Reading Side-Chain Swaps at an Antibody Interface

The target is an AAA-ATPase-like domain-containing protein from Bacteroidales, possibly a single domain of it: MDCIVETPDYIYIFEFKLDGTADEALRQIEEKGYARPYESDERTLYKIGVSFSSQTGTIDGWKMQG

The starting antibody Fv, numbered sequentially along each of its VH and VL chains, is: VH: QVQLKQSGPGLVQPSQSLSITCTVSGFTSTSNEDHWVRQSPGKGLEWLGVIFTDGDTDYNTPFTSRLSINKDNSKSQVFFKMNSLQSNDTAIYYCARTNQSFETVITYWGQGTLVTVSA VL: DILLTQSPVILSVSPGERVSFSCRASQSIFNYLHWYQQRTNGSPRLLIKYASTLADGIPSRFSGSGSGTDFTLSINSVESEDIADYYCQQDYQFPYTFGAGTKLELK

Co-folded model of the target and the binder:
């Protein structure tokens, strides 16, 4: 699952992983090439991997990369 | 109580292979990463690679051609194999695991396995 | 690869003194910097995660601060059991890297 948020100065690519790790979510952003459409974009791009727990129904971890 | 127990020390001849088994106990979650780190006088602490929840791996570049990490979840074991050892591979090898809840931080460490490669 | 530079190489202090350990990253790693203690013949022990969060079971005399490139571990009153090597480690990106360590010794 991915969500891309674009502002005038920033691009944020979120990937959510159920019962995985934030690192696994970040790897999926790379594998799926979600940042590829923005290679020539001058805005600052952040990738955010988020892990979500089915047990608690909440986010249980995240990691950001620029 | 989380525990990582590594197979015992090894004496290895040059160009031979190293195998270490890490047995993991005391976990209640399956969403963990298993890392391998070695420690030597020459290079200090050096990250070697990781195996993810789904079995995918990522290896530090110098080791990609000779390192293999695998696991057997039914036995709670992680397997480290490195080929073509030379004298500068003499080190203490650790398995290490991330925290179950807010993971990617390496939290639990095995006791270490001293590996000596004869000159 | 992200280089972590620790200074000084050795800290010599008296019991009860405050001591600080420095770690500098070659690029911004936000707060993805963790501190480990390693006693002689021991495995690394997590002290501080995410630059400033005390790990479970770690005495409150340990604290961490910093973000971006400059990070500090502090012990506000050194005890004899704190004699060890101290390492910073980044997990911002692969490959994960460690600093070369700072040795704490008591006078």
């Amino acid at each position: 699952m991915d969500c891309i948020v674009e502002t005038p100065d920033y691009i944020y690519i979120f990937e959510f992983k159920l019962d995985g790790t934030a690192d696994e979510a970040l790897r999926q952003i790379e594998e799926k090439g979600y940042a590829r459409p923005y290679e020539s974009d001058e805005r600052t791009l952040y990738k955010i991997g988020v892990s979500f727990s089915s047990q608690t129904g909440t986010i249980d971890g995240w990691k950001m990369q620029g | 109580q989380v525990q990582l127990k590594q197979s015992g020390p090894g004496l290895v001849q040059p160009s031979q292979s190293l195998s270490i088994t890490c047995t993991v106990s005391g976990f209640t979650s399956t969403s963990n990463e298993d890392h391998w780190v070695r420690q030597s006088p020459g290079k200090g602490l050096e990250w070697l690679g990781v195996i993810f929840t789904d079995g995918d791996t990522d290896y530090n570049t110098p080791f990609t051609s000779r390192l293999s990490i695998n696991k057997d979840n039914s036995k709670s074991q992680v397997f480290f194999k490195m080929n073509s050892l030379q004298s500068n591979d003499t080190a203490i090898y650790y398995c290490a695991r991330t925290n179950q809840s807010f993971e990617t931080v390496i939290t639990y460490w095995g006791q270490g396995t001293l590996v000596t490669v004869s000159a | 690869d992200i280089l972590l530079t620790q200074s000084p190489v050795i800290l010599s202090v008296s019991p009860g003194e405050r001591v600080s350990f420095s770690c500098r990253a070659s690029q911004s790693i936000f707060n993805y910097l963790h501190w480990y203690q390693q006693r002689t013949n021991g495995s690394p022990r997590l002290l501080i995660k995410y630059a400033s969060t005390l790990a479970d079971g770690i005495p409150s005399r340990f604290s961490g601060s910093g973000s971006g490139t400059d990070f500090t571990l502090s012990i506000n009153s050194v005890e004899s059991e704190d004699i060890a090597d101290y390492y910073c480690q980044q997990d911002y990106q692969f490959p994960y890297t460690f600093g070369a360590g700072t040795k704490l010794e008591l006078k």

Every structure and binding outcome here is a prediction, with no laboratory measurement behind it.

Problem. The starting design is our first baseline. VL Y92 lies against target Q65 and hydrogen-bonds to Q65 and G66, while VL F94 rests on target D23. What follows from swapping in VL Y92M and VL F94Y together?

Solution. The pair is expected to hurt, so the baseline stands. The variant has no reliable pose, which leaves no new contacts to read and no way to divide the blame.

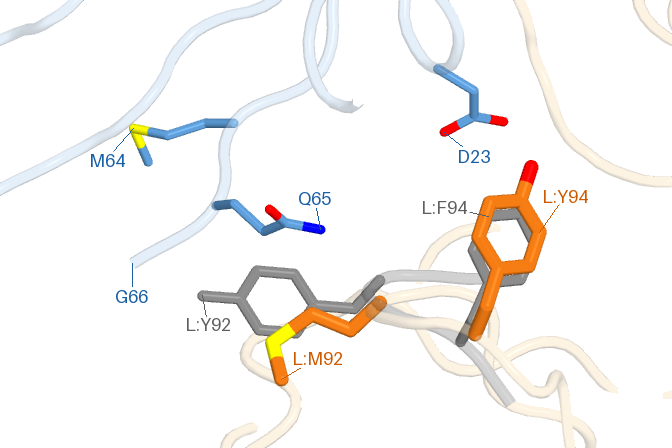
VL Y92M and F94Y near target D23, M64, Q65 and G66, with old side chains gray, new ones orange and target residues blue. Only one of the repeated predictions is pictured each time, with dashes for its possible hydrogen bonds; the text follows the consensus of the predictions, so the two can differ.

Problem. VH E103, in CDR-H3, only grazes target D60. How does VH E103F fare?

Solution. It is expected to help and becomes the baseline. The phenylalanine makes no lasting target contact. Elsewhere, VH S31 and Q100 gain hydrogen bonds to the backbones of target G20 and D60, and VH F52 reaches target D23, while VH F102 leaves D60. The benefit may come from removing a negative charge near an acidic patch, or from resettling the loop.

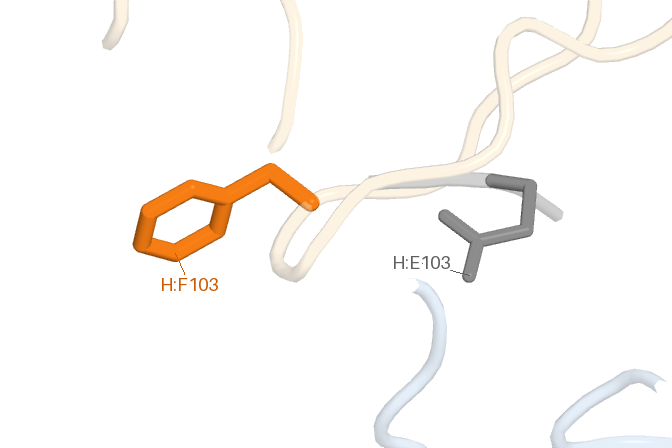
VH E103F, with the old binder laid onto the new pose and no target residue near enough to draw.

Problem. VH V105 has no stable contact with the target, and VL Q93 just brushes target Q65. What do VH V105T and VL Q93R do?

Solution. Together they are expected to help, and both enter the baseline. VH T105 stays out of contact, but VL R93 lies along target Q65 and hydrogen-bonds to the backbone of G66. Arginine's reach plausibly suits this end of the target, though neither swap is tested alone.

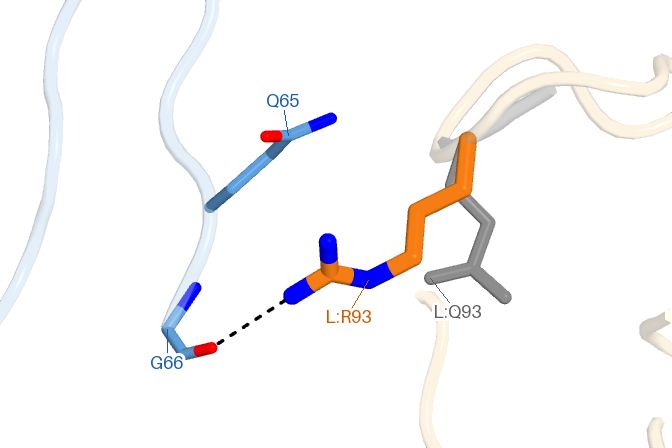
VL Q93R beside target Q65 and G66.

Problem. VH N32 hardly meets target T21, and VL R93 holds target Q65 and G66. What happens with VH N32H and VL R93A?

Solution. No real change is expected, and we keep the baseline. VH H32 is as marginal as the asparagine, VL A93 gives up the arginine's contacts, and VH D54 now leans on target E24. Either those arginine contacts are worth little, or something offsets their loss.

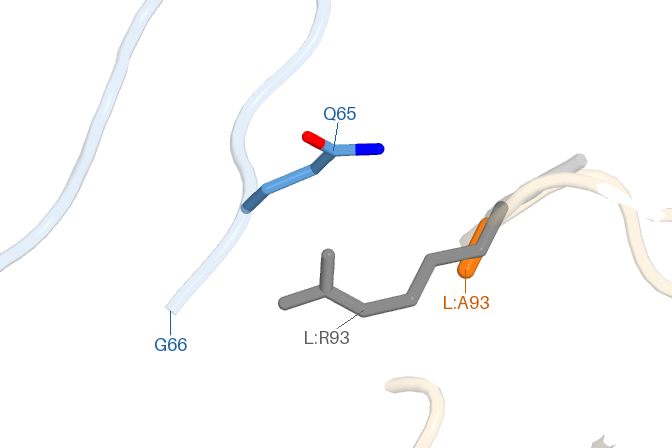
VL R93A beside target Q65 and G66.

Problem. VH F52, in CDR-H2, sits against D23, E24 and R27 on a target helix. What does the larger ring of VH F52W bring?

Solution. We expect it to hurt badly, and phenylalanine stays. No convincing pose emerges. A reasonable inference is that the space against the helix fits a single ring and cannot take an indole.

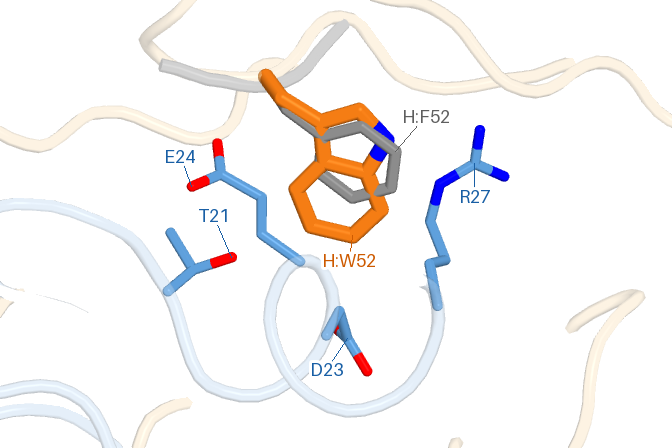
VH F52W, laid onto the earlier pose, with target T21, D23, E24 and R27.

Problem. VH E33 hydrogen-bonds to target T21 and presses on T21 and D23, despite sharing D23's charge. VL D91 bonds through its backbone to target K63. How do VH E33Q and VL D91E turn out?

Solution. The combination is expected to hurt severely and is dropped. Both swaps look conservative, yet the complex cannot be placed with confidence. Relieving an apparent repulsion guarantees nothing, although the damage could come from either chain.

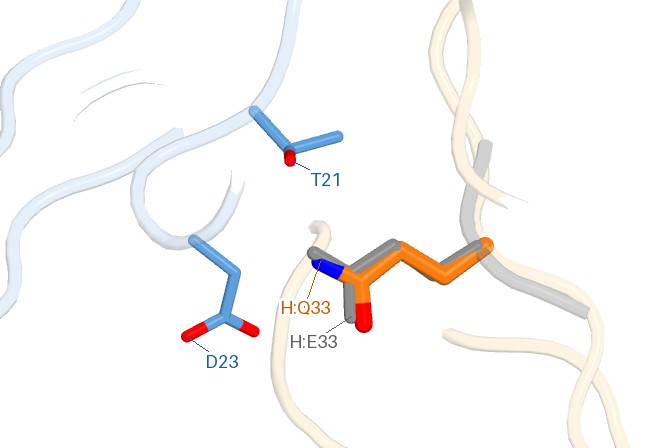
VH E33Q, laid onto the earlier pose, with target T21 and D23.

Problem. VH S101 pairs backbone to backbone with D60 and G61 on a target strand. What is the effect of putting a positive charge here, with VH S101K?

Solution. This swap is expected to hurt greatly, so serine remains. The lysine only skims target D60, and the backbone pairing disappears. VL R93 and F94 also lose their packing, and new CDR-H2 contacts with target E24 and R27 do not compensate. Close approach to the strand probably needs a small side chain.

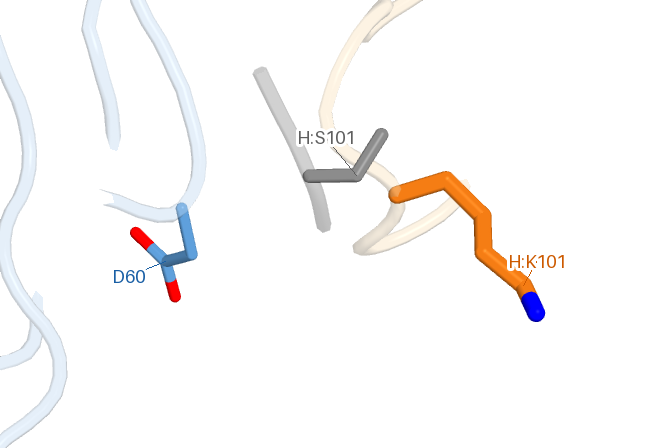
VH S101K beside target D60.

Problem. VH D54 bonds through its backbone to target E24, which brings two negative charges close. VH T57 is at the fringe of target R27. Where do VH D54N and VH T57S take us?

Solution. They are expected to help, giving a new baseline. Both new residues touch the target only lightly. VH D58 gains packing against target R27, while VH S31 loses its bond to target D19. Relief of the repulsion with E24 is a likely reason, but the serine may contribute.

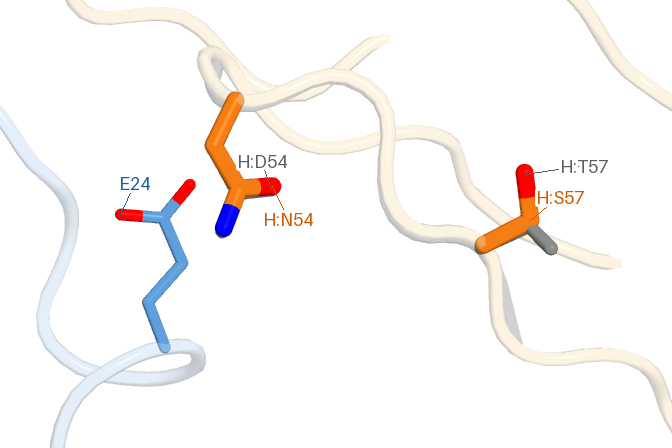
VH D54N and T57S, with target E24.

Problem. VH N54 now makes only glancing contact with target E24, and VL R93 still engages target Q65 and G66. What should we make of VH N54R with VL R93N?

Solution. The prediction is that they hurt, and neither is adopted. VH R54 reaches the backbone of target L18, and VH S31 regains target D19. VL N93 hydrogen-bonds to target Q65 but loses the packing and the G66 bond. That loss may matter, yet alanine was tolerated there in another pairing, so the contacts do not settle the cause.

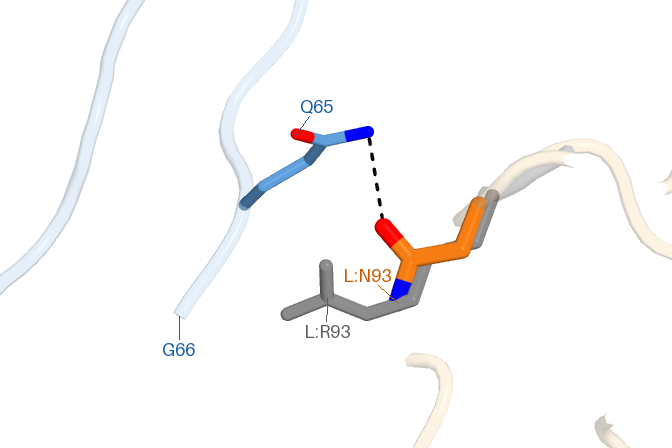
VL R93N beside target Q65 and G66.

Problem. VH D56 forms a salt bridge with target R27. How does an aromatic ring compare, in VH D56Y?

Solution. It is expected to hurt a great deal, and aspartate stays. The tyrosine does lie against R27, but the bridge is gone. VH D58 loses its own bridge and packing with R27, and VH F52 loses that arginine too. The aspartate seems to hold R27 where several binder residues can share it.

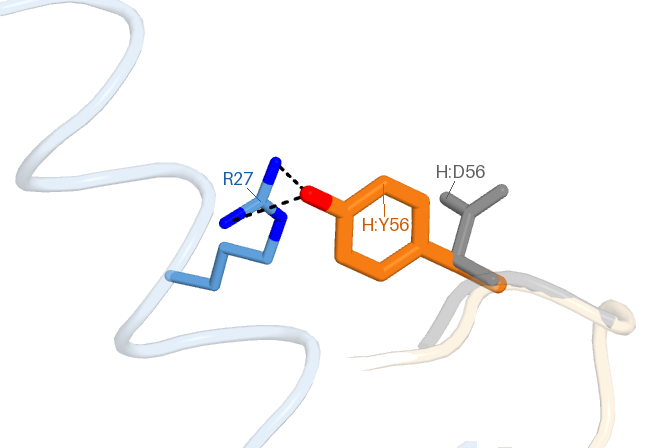
VH D56Y beside target R27.

Problem. VH D58 both packs against target R27 and pairs with its charge. VL Y32 covers target K63 and hydrogen-bonds to the backbone of M64. What comes of VH D58N and VL Y32H?

Solution. These swaps are expected to hurt sharply, leaving the baseline in place. There is no trustworthy pose. Asparagine cannot form a salt bridge and histidine lacks tyrosine's reach, so either could be responsible.

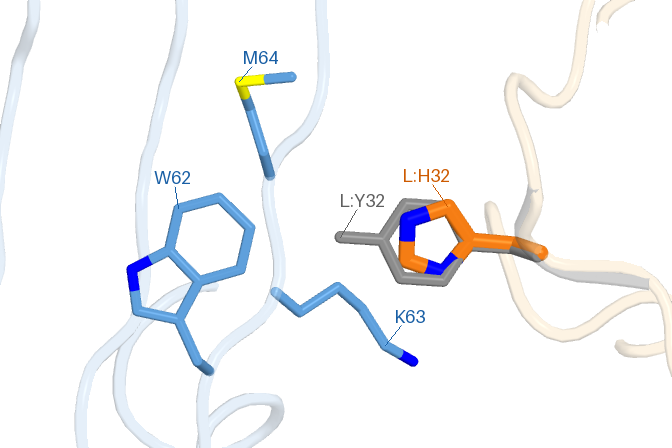
VL Y32H, laid onto the earlier pose, with target W62, K63 and M64.

Problem. VH F52 spans target D23, E24 and R27, while VH F102 now nestles against target I59 and W62. What if we make VH F52L and VH F102H?

Solution. Expect them to hurt; both phenylalanines are retained. VH L52 keeps only target E24, and VH H102 scarcely reaches I59 and W62. VH N54 moves onto target E24, but VH D58 stops packing on target R27. Leucine probably covers too little of the helix, and histidine may be too polar for the hydrophobic patch, though their effects cannot be separated.

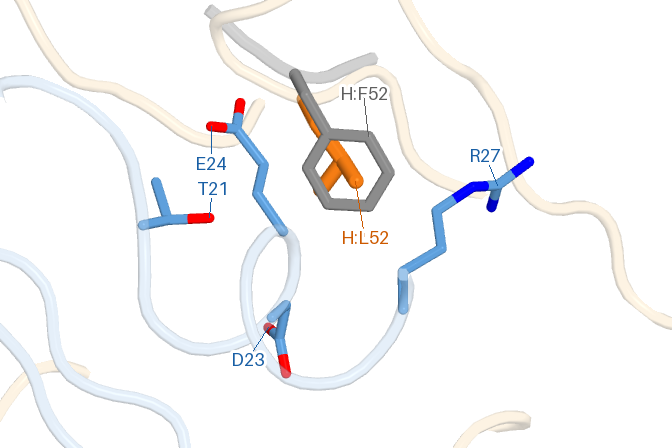
VH F52L with target T21, D23, E24 and R27.

Problem. VH N54 is still at the margin of target E24, and VL Y92 still packs on target Q65 and bonds to Q65 and G66. What does VH N54R do when paired with VL Y92N?

Solution. This pairing is expected to help, and it becomes the baseline. VH R54 hydrogen-bonds to the backbones of target L18 and D19, and VH S31 recovers D19. VL N92 keeps the backbone bond to target Q65 and adds a bond to the backbone of M64, while VL F30 spreads onto Q65 and G66, perhaps using the vacated space. Since VH N54R also appears in a rejected variant, its partner swap seems to matter.

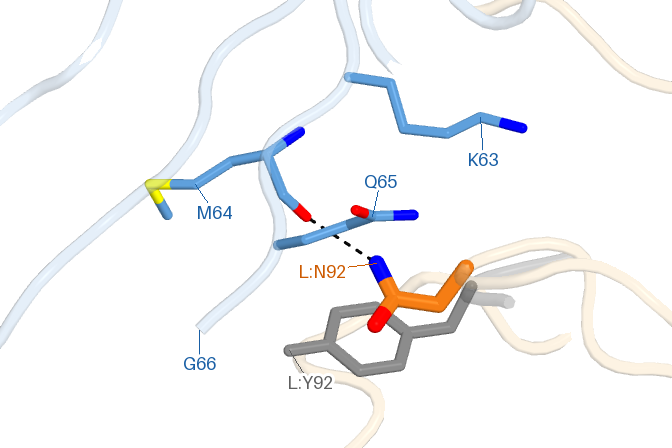
VL Y92N with target K63, M64, Q65 and G66.

Problem. VL Y96 hydrogen-bonds to both target D23 and K63. What is the result of VL Y96V?

Solution. Valine is expected to hurt heavily and is discarded. The model finds no dependable pose. Tyrosine links the target's helix and strand, and a short side chain with no hydroxyl presumably cannot do that job.

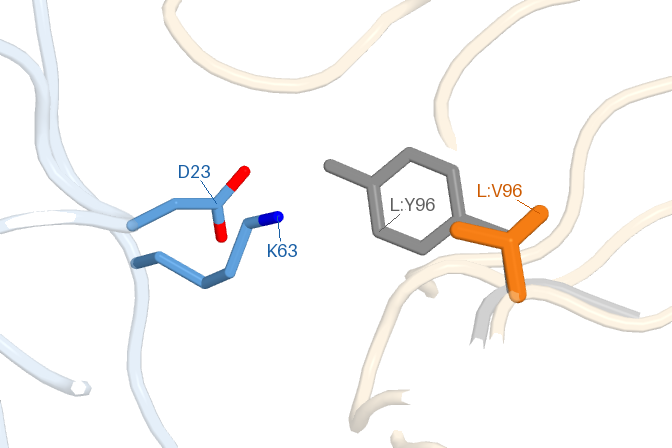
VL Y96V, laid onto the earlier pose, with target D23 and K63.

Problem. VH S101 retains its backbone pairing with target D60 and G61, and VL F94 rests on target D23. How does the design respond to VH S101D and VL F94L?

Solution. The variant is expected to hurt markedly, so the baseline holds. VH D101 loses the pairing, and VL L94 falls out of steady contact. VH Q100 and F102 pick up hydrogen bonds to target D60, suggesting a shifted loop, and VH S57 loses its bond to target R27. Both lysine and aspartate thus displace the bonds at VH 101, which points to fit more than the sign of the charge, though the leucine may add to the cost.

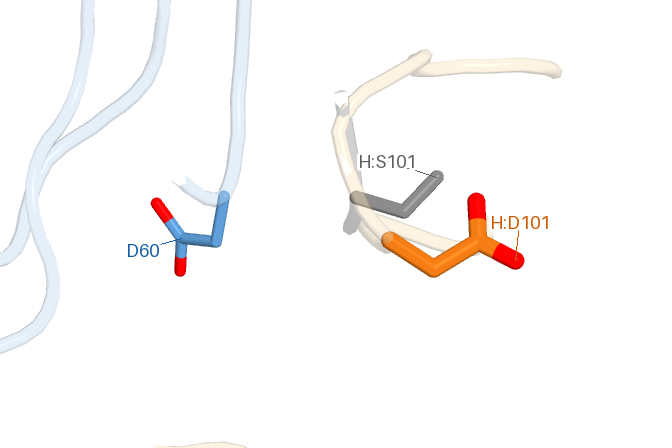
VH S101D beside target D60.

Problem. VL N92 hydrogen-bonds to the backbone of target M64 and, through its own backbone, to Q65. What does VL N92W offer?

Solution. It is expected to hurt considerably, and asparagine is kept. Tryptophan covers target M64, Q65 and G66 and retains the Q65 bond, but forfeits the M64 bond. VL F30 loses Q65 and G66, and VH S57 loses target R27. The indole appears to gain its surface at a neighbor's expense.

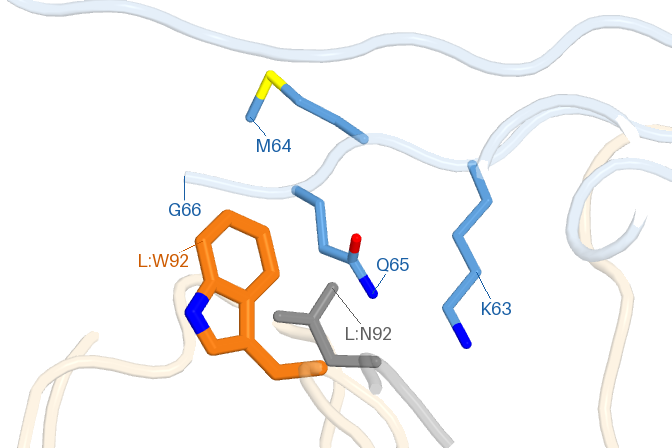
VL N92W with target K63, M64, Q65 and G66.

Problem. VH R54 bonds to the backbones of target L18 and D19, and VL N92 to target M64 and Q65. What happens under VH R54S and VL N92D?

Solution. The two are expected to hurt, and the baseline is unchanged. VH S54 trades both bonds for one to target E24. VL D92 keeps only the backbone bond to Q65, plausibly because aspartate cannot donate a hydrogen bond as asparagine does. Either loss could explain the result.

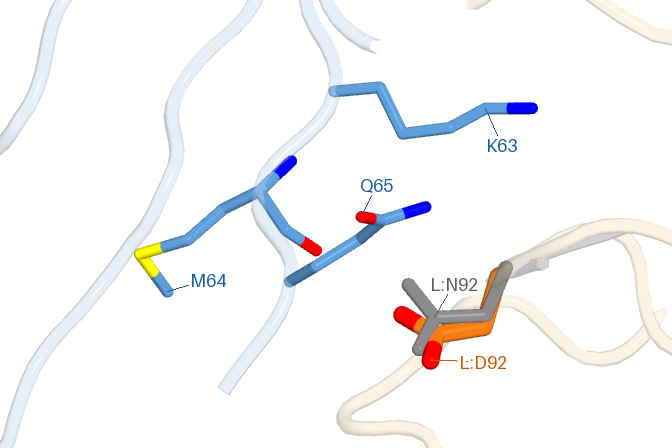
VL N92D with target K63, M64 and Q65.

The best design overall carries VH D54R, T57S, E103F and V105T with VL Y92N and Q93R. It has a confidently modelled interface and is predicted to bind far better than the start.

Its sequence is: VH: QVQLKQSGPGLVQPSQSLSITCTVSGFTSTSNEDHWVRQSPGKGLEWLGVIFTRGDSDYNTPFTSRLSINKDNSKSQVFFKMNSLQSNDTAIYYCARTNQSFFTTITYWGQGTLVTVSA VL: DILLTQSPVILSVSPGERVSFSCRASQSIFNYLHWYQQRTNGSPRLLIKYASTLADGIPSRFSGSGSGTDFTLSINSVESEDIADYYCQQDNRFPYTFGAGTKLELK

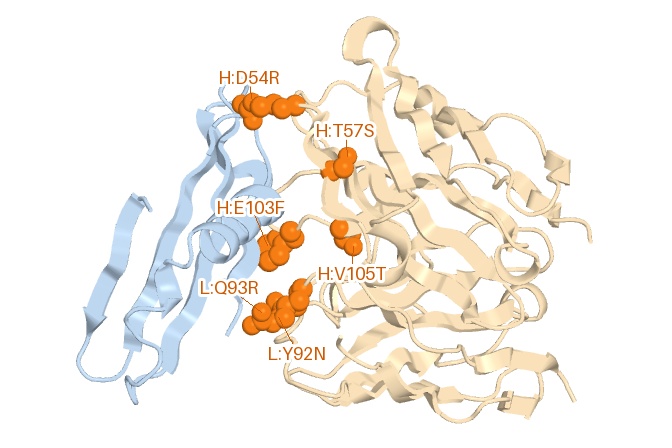
The whole final complex, with the target pale blue, the binder pale orange and side chains that differ from the start as orange spheres.

So what does this target want? At its helix, the predictions favor phenylalanine at VH 52 and aspartates at VH 56 and 58 around target R27. They favor VL Y96 joining target D23 to K63. Along the target strand, they favor a small serine at VH 101 for backbone pairing with D60 and G61, and asparagine at VL 92, which bonds to M64 and leaves room for VL F30.

Evidence from paired swaps is less certain, but supports keeping VH E33, VH F102, VL Y32, VL D91 and VL F94. Arginine at VH 54 suits the target backbone at L18 and D19 when accompanied by VL N92, while the value of VL R93 remains unclear.

The predictions discourage tryptophan at VH 52 or VL 92, charged replacements at VH 101, trading the VH 56 salt bridge for a ring, and shortening VL Y96. They also lean against acids at VH 54 and 103, where the binder faces the target's own negative charges.